# Mutants of a helical minibinder against a RimJ/RimL acetyltransferase

The target was a protein N-acetyltransferase of the RimJ/RimL family, from Halobacteriales. The site ran from a glutamate-rich helix across a face of β-strands and their neighbouring loops, and the binder was a 63-residue design with two helices. Every structure and binding outcome here came from computation rather than measurement.

Target sequence: MPGATFLEGDRVDLCTIETEDAEFLTEALNDPEVRVPLGIAEPQNETQHEEWIEEEVSSDDGFNLLVVAGDEPIGVINSNWMSERHGHAVMSAWIASDAHGQGYGTDATTTFIDFLIGERRMETVRAEAFAFNEKSNAMLQSIGMERVGTIPNWAFVDGEHHDSHIYAVTADQWRNRD

Starting binder: SWYFNKMYNRMKRYVPAFRKAVENGEATDEPLEYFEFAIEVSRKKLKRLAKKYKPDADLSFLD

Predicted structure:
Amino acid sequence: MPGATFLEGDRVDLCTIETEDAEFLTEALNDPEVRVPLGIAEPQNETQHEEWIEEEVSSDDGFNLLVVAGDEPIGVINSNWMSERHGHAVMSAWIASDAHGQGYGTDATTTFIDFLIGERRMETVRAEAFAFNEKSNAMLQSIGMERVGTIPNWAFVDGEHHDSHIYAVTADQWRNRD
Amino acid sequence: SWYFNKMYNRMKRYVPAFRKAVENGEATDEPLEYFEFAIEVSRKKLKRLAKKYKPDADLSFLD
């Protein structure tokens, strides 16, 4: 059962991550359709995800939320590289493969950026996507983020190095994106 | 701990690669700010985790 709802989107809720979610995290993050675009090339078990919940989710260093649709966990959205003093946040998200293609990632991302800019006073939000991740690159552009840089040969996937794209949006750009 | 090792190894790969990209003129303005920001934040997190799990860890690559 998902934790407490913290933010409500149009299609998803963003909920607290609780220890019992480690089972879902383990299933989703060992799935190649999820882990490969995230650059994960190691198996992960429930104990390791419990450690992540303890050390990252429960820390005051960022925000980590469970993406929930129809009372089911379907992904994670987070910002773990933040500076409150400078108003900068780097965010990341993933959606379980059986929940792809339904606008959940877009809804979660726009809901979370609204929070970062509106409630946490972030001035700039950044996100990274590997160049081969066509859907994430398209989604980030479609919600109004701009590709501001490319890091060559940043990820090693399937025996080849791939570029990574960096996207950004300022608070003013976000407010005026419509 | 696994989480410390994951973060440590990621940053140990990122920092030299970033510096090489800057040295070669391959980093644009936004990638430079992105990496310097990421290094600053990650140094704080690695120091916290190292104190708990591996107090003698060599973090000098972040300097």
């Amino acid at each position: 059962m998902p934790g407490a709802t913290f933010l409500e989107g149009d299609r998803v809720d963003l909920c607290t991550i609780e220890t019992e979610d480690a089972e879902f995290l383990t299933e989703a993050l060992n799935d190649p359709e999820v882990r490969v675009p995230l650059g994960i090339a190691e198996p992960q078990n429930e104990t390791q995800h419990e450690e992540w919940i303890e050390e990252e989710v429960s820390s005051d260093d960022g925000f980590n939320l469970l993406v929930v649709a129809g009372d089911e966990p379907i992904g994670v959205i987070n910002s773990n590289w933040m500076s409150e003093r400078h108003g900068h946040a780097v965010m990341s998200a993933w959606i379980a493969s059986d929940a792809h293609g339904q606008g959940y990632g877009t809804d979660a991302t726009t809901t979370f950026i609204d929070f970062l800019i509106g409630e946490r006073r972030m001035e700039t939000v950044r996100a990274e996507a590997f160049a081969f991740n066509e859907k994430s690159n398209a989604m980030l552009q479609s919600i109004g983020m701009e590709r501001v840089g490319t890091i060559p040969n940043w990820a090693f996937v399937d025996g080849e190095h791939h570029d990574s794209h960096i996207y950004a949006v300022t608070a003013d750009q976000w407010r005026n994106r419509d | 701990s696994w989480y410390f090792n994951k973060m440590y190894n990621r940053m140990k790969r990122y920092v030299p690669a970033f510096r090489k990209a800057v040295e070669n003129g391959e980093a644009t303005d936004e990638p430079l700010e992105y990496f310097e920001f990421a290094i600053e934040v990650s140094r704080k997190k690695l120091k916290r985790l190292a104190k708990k799990y591996k107090p003698d860890a060599d973090l000098s690559f972040l300097d």

Each mutant was made from the template, meaning the best design up to that point, and compared with it.

## The acidic patch

R48L replaced an arginine on the binder's second helix that formed salt bridges with target Glu55 and Asp61 and hydrogen-bonded to the Glu55 backbone. My read on R48L was a probable loss in predicted affinity, so the template stayed. The mutant could not be placed reliably, but leucine presumably had nothing to offer those carboxylates.

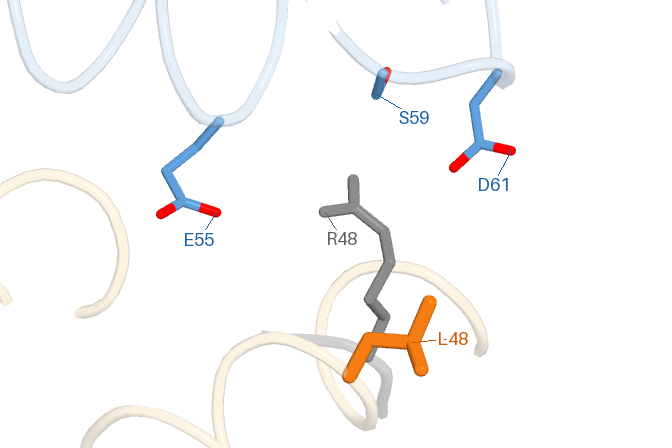
R48L beside target Glu55, Ser59 and Asp61, with the old side chain in gray, the new one in orange and target residues in blue. In every panel, a dashed line is a polar contact in that particular model; the text counts only contacts that most of the models share.

## The strand face

V41L added a carbon to a second-helix valine that rested against target Trp81. With the binder taking on V41L, the computed result was a loss of binding, and the edit was dropped. No dependable pose emerged, though I suspected that the space beside the indole was too tight for leucine.

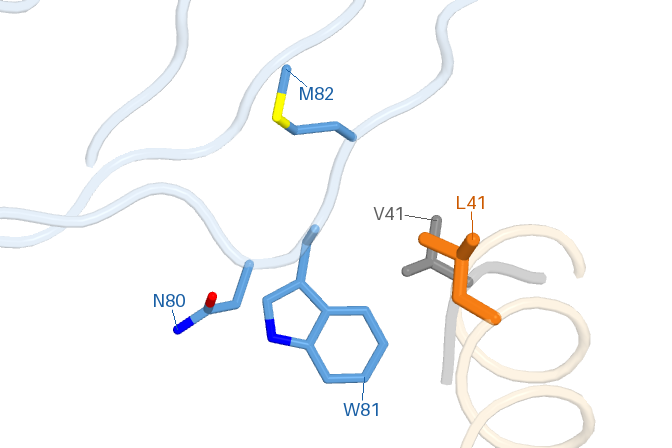
V41L with target Asn80, Trp81 and Met82.

E30I changed a glutamate early in the binder's second helix that paired with target Arg126 and lay against Val148. It had essentially no effect on predicted binding and was not kept. Ile30 reached target Ile151, and binder Tyr34 gained packing on Arg126. Meanwhile binder Glu33 lost its own bridge to Arg126, and binder Tyr3 and Phe35 came off target Glu55 and Ile151, respectively. The new packing may have roughly paid for the losses.

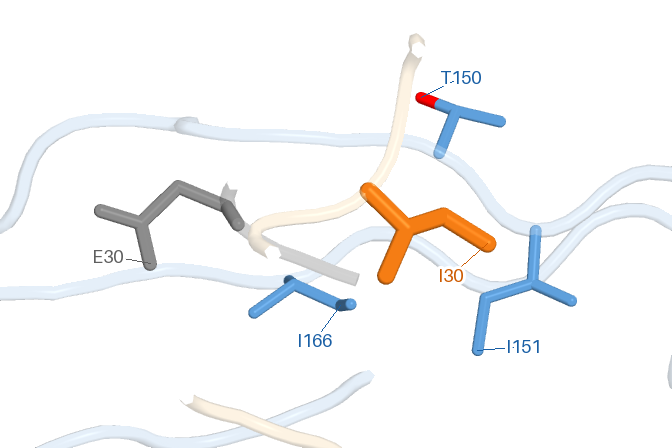
E30I near target Thr150, Ile151 and Ile166, with the old binder laid onto the new pose.

Y14F/F37H altered both binder helices. Tyr14, on the first, touched target Trp154, while Phe37, on the second, sat among target Trp81, Met82, Ser83, His88 and Val90. On this prediction, the pair made binding weaker, and neither edit was retained. The pose was uncertain. A polar imidazole may have suited the largely nonpolar patch poorly, but the effects of the two edits could not be separated.

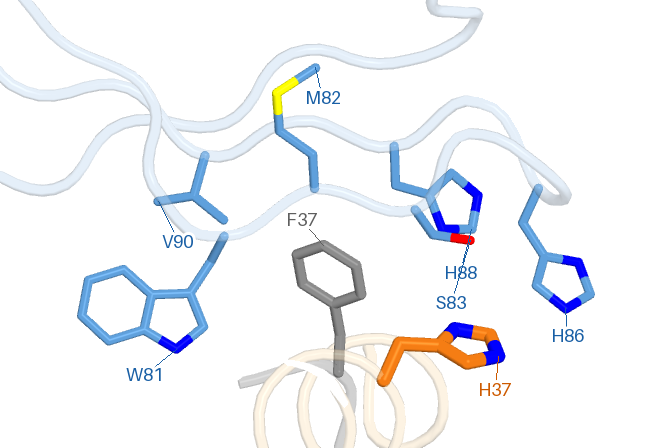
F37H among target Trp81, Met82, Ser83, His86, His88 and Val90.

F37Y put a hydroxyl on the same binder ring, amid target Trp81, Val90 and their neighbours. The F37Y mutant was predicted to bind less strongly and was set aside. Without a trustworthy pose, I could only infer that the hydroxyl was crowded or costly to bury.

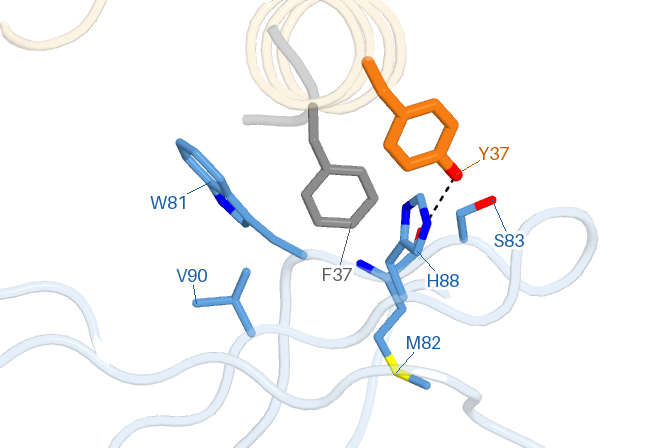
F37Y with target Trp81, Met82, Ser83, His88 and Val90.

## Around target Trp154

Y14R/L32I exchanged the binder tyrosine lying on target Trp154, along with a second-helix leucine that had no consistent target contact. I read the prediction as a probable gain in affinity, and this mutant became the template. Arg14 still lay on Trp154, and Ile32 found no regular partner. Binder Tyr34 gained packing against target Arg126 and Glu128, while binder Phe35 left target Ile151. A cation–π interaction between arginine and indole was a plausible reason, although neither edit was tested alone.

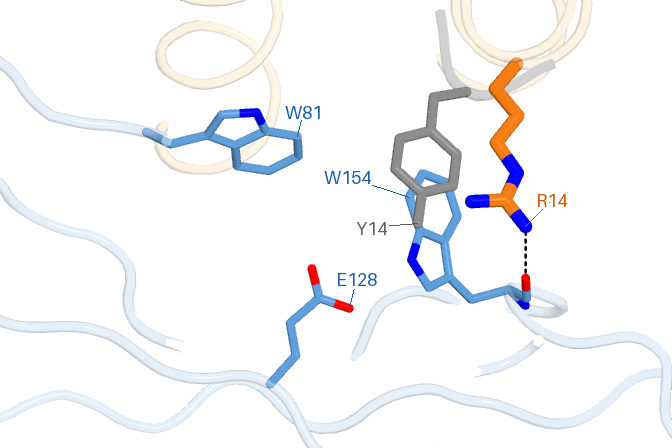
Y14R with target Trp81, Glu128 and Trp154.

## Along the acidic helix

W2A removed the indole near the binder's N-terminus, where Trp2 leaned on target Gln44 and Gln48 and made a backbone hydrogen bond to Glu51. The modelled result was a large loss of binding, so Trp2 stayed. The mutant had no well-defined placement. A methyl group probably could not replace the broad ring holding down this end of the first helix.

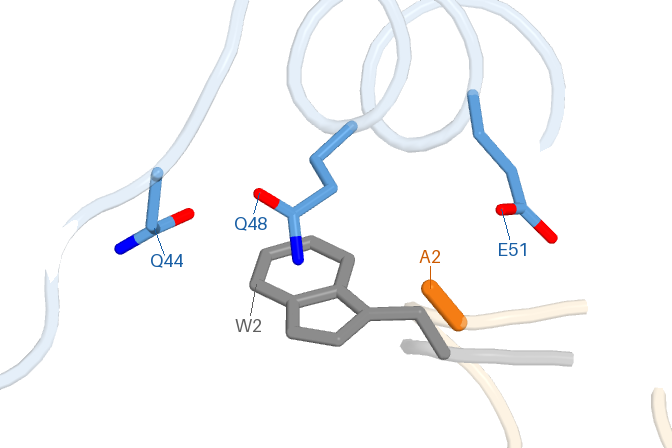
W2A with target Gln44, Gln48 and Glu51.

K45Y replaced a second-helix lysine that formed a salt bridge with target Glu56, touched Asp61 and hydrogen-bonded to the Asn80 backbone. It sharply weakened predicted binding and was discarded. The new contacts could not be trusted, but a bulky, neutral ring seemed a poor substitute for an ammonium group among acids.

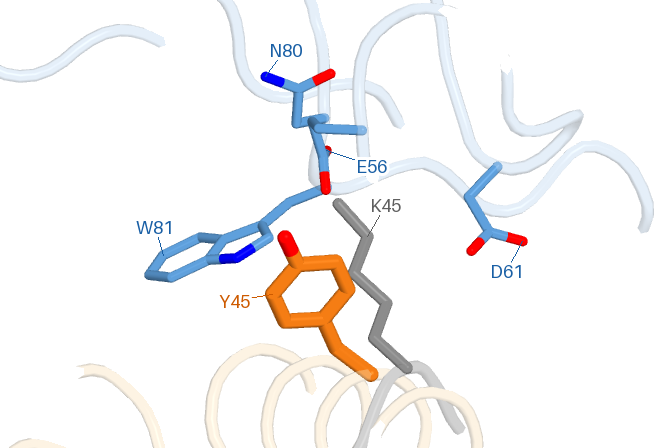
K45Y laid onto the earlier design's pose, with target Glu56, Asp61, Asn80 and Trp81.

## Target Pro152 and the strand face

A21L enlarged a first-helix alanine that had no lasting contact with the target. On this prediction, A21L made binding much stronger, and it joined the template. Leu21 settled against target Pro152 and Trp154, and binder Phe18 also met Trp154, although binder Tyr34 lost contact with target Ile151. Leucine likely buried a hydrophobic surface that alanine was too short to reach.

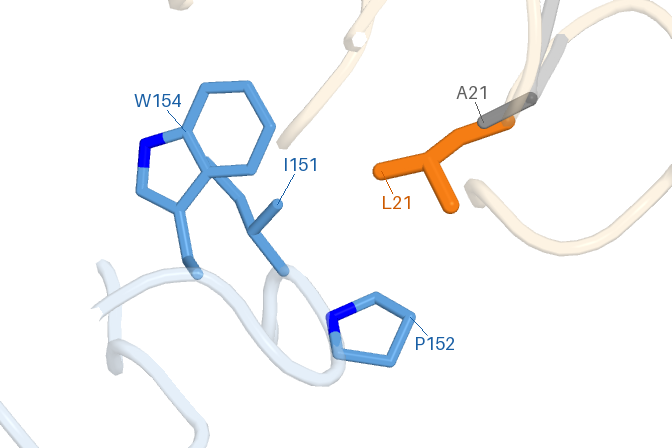
A21L with target Ile151, Pro152 and Trp154.

F37S took away the binder ring that spanned target Trp81, Met82, Ser83, His88 and Val90. The F37S mutant was expected to bind less strongly, leaving the template as it was. Ser37 only grazed His88, and was apparently too small and polar to cover the patch.

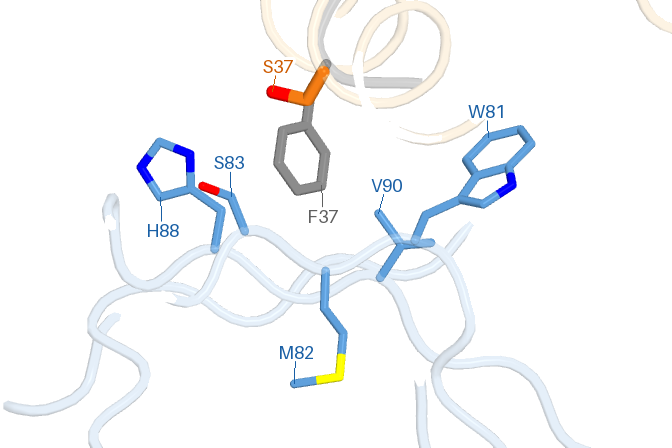
F37S with target Trp81, Met82, Ser83, His88 and Val90.

F37L put an aliphatic side chain in place of that ring, on the same patch. My read was probably no real difference in computed affinity, and the template kept phenylalanine. Leu37 held the old partners except Val90, and binder Tyr34 regained target Ile151. Taken with the other edits here, this suggested that nonpolar bulk mattered more than aromaticity.

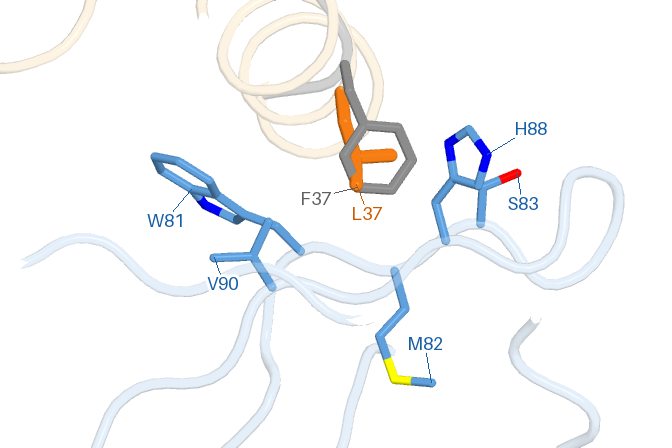
F37L with target Trp81, Met82, Ser83, His88 and Val90.

## Beside target Glu55

L49K placed a positive charge on the second helix, where binder Leu49 lay against target Glu55. The predicted result was a severe loss of binding, so leucine remained. The complex was too uncertain for its contacts to explain why. Perhaps leucine's packing on the glutamate's methylenes was worth more than another charge among binder Lys45, Arg48 and Lys52.

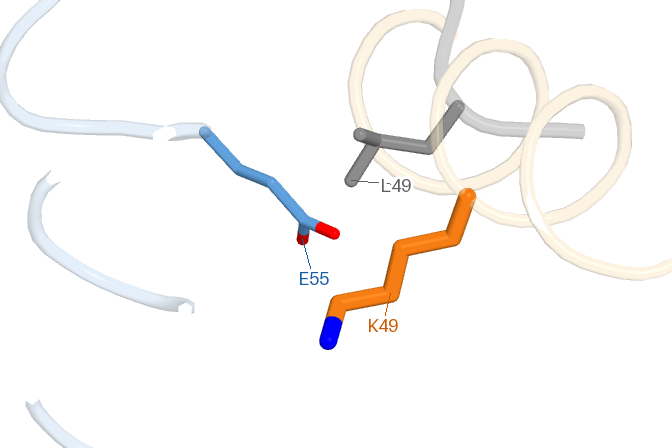
L49K with target Glu55.

## The binder's connecting loop

A27L lengthened an alanine between the binder's helices that made no persistent target contact. It improved modelled binding and was carried forward. Leu27 rested on target Ile151, which binder Tyr34 now also touched and binder Phe18 left. Binder Arg14 gained a hydrogen bond to the backbone of target Trp154. The leucine probably extended the nonpolar cover that binder Leu21 provided nearby.

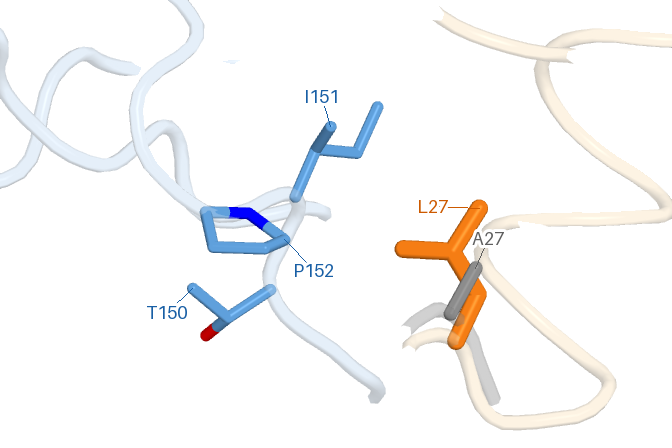
A27L with target Thr150, Ile151 and Pro152.

## The binder's N-terminal end

Y3V shortened a first-helix tyrosine that lay across target Glu51, Trp52, Glu55 and Glu56, hydrogen-bonding to Glu56 and, through its backbone, to Glu51. On this prediction, binding was about the same, and tyrosine stayed. Val3 lost Glu56 but kept the backbone bond and the remaining packing, which suggested that the reach to Glu56 added little.

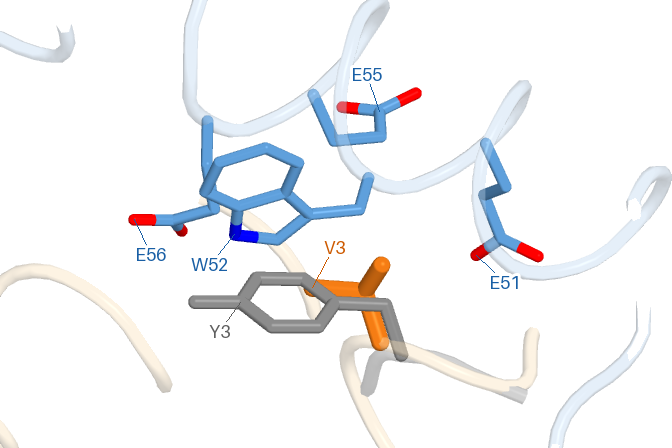
Y3V with target Glu51, Trp52, Glu55 and Glu56.

K6F replaced a first-helix lysine that only brushed target Glu42 and Gln44. The K6F mutant was predicted to bind about as strongly as the template and was not adopted. Phe6 scarcely reached Gln44. Elsewhere, binder Leu27 picked up target Pro152, and binder Arg14 lost its hydrogen bond to target Trp154. Position 6 seemed too peripheral for either side chain to matter much.

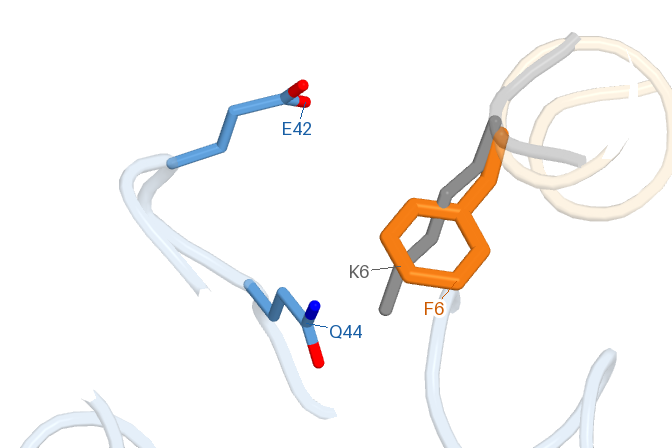
K6F with target Glu42 and Gln44.

## The whole interface

The best design in the series carried Y14R/A21L/A27L/L32I. It was predicted to bind far better than the starting binder, with a confidently modelled interface.

Final binder: SWYFNKMYNRMKRRVPAFRKLVENGELTDEPIEYFEFAIEVSRKKLKRLAKKYKPDADLSFLD

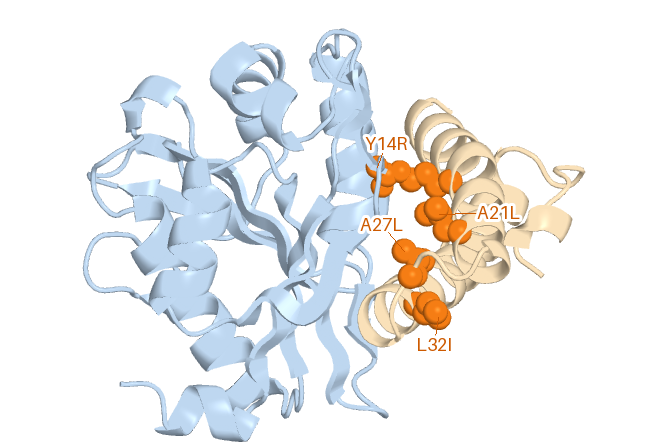
The final complex, with the target in pale blue, the binder in pale orange and side chains that differ from the start as orange spheres.

Along the target's acidic helix and its flanking loops, the predictions favored a broad ring at binder position 2, positive side chains at 45 and 48, and leucine at 49. On the strand face, they favored a compact valine at binder position 41 and a sizeable nonpolar residue, phenylalanine or leucine, at 37. Binder Tyr34 also made extensive contact there but was never varied. Against target Ile151, Pro152 and Trp154, they favored leucines at binder positions 21 and 27, along with Arg14, which was tested only together with Ile32.

Binder positions 3, 6 and 30 each tolerated the one substitution tried. The predictions argued against cutting position 2 down to alanine, removing the charge at 45 or 48, enlarging 41, putting a polar group at 37, or placing lysine at 49 simply because a target glutamate lay next to it.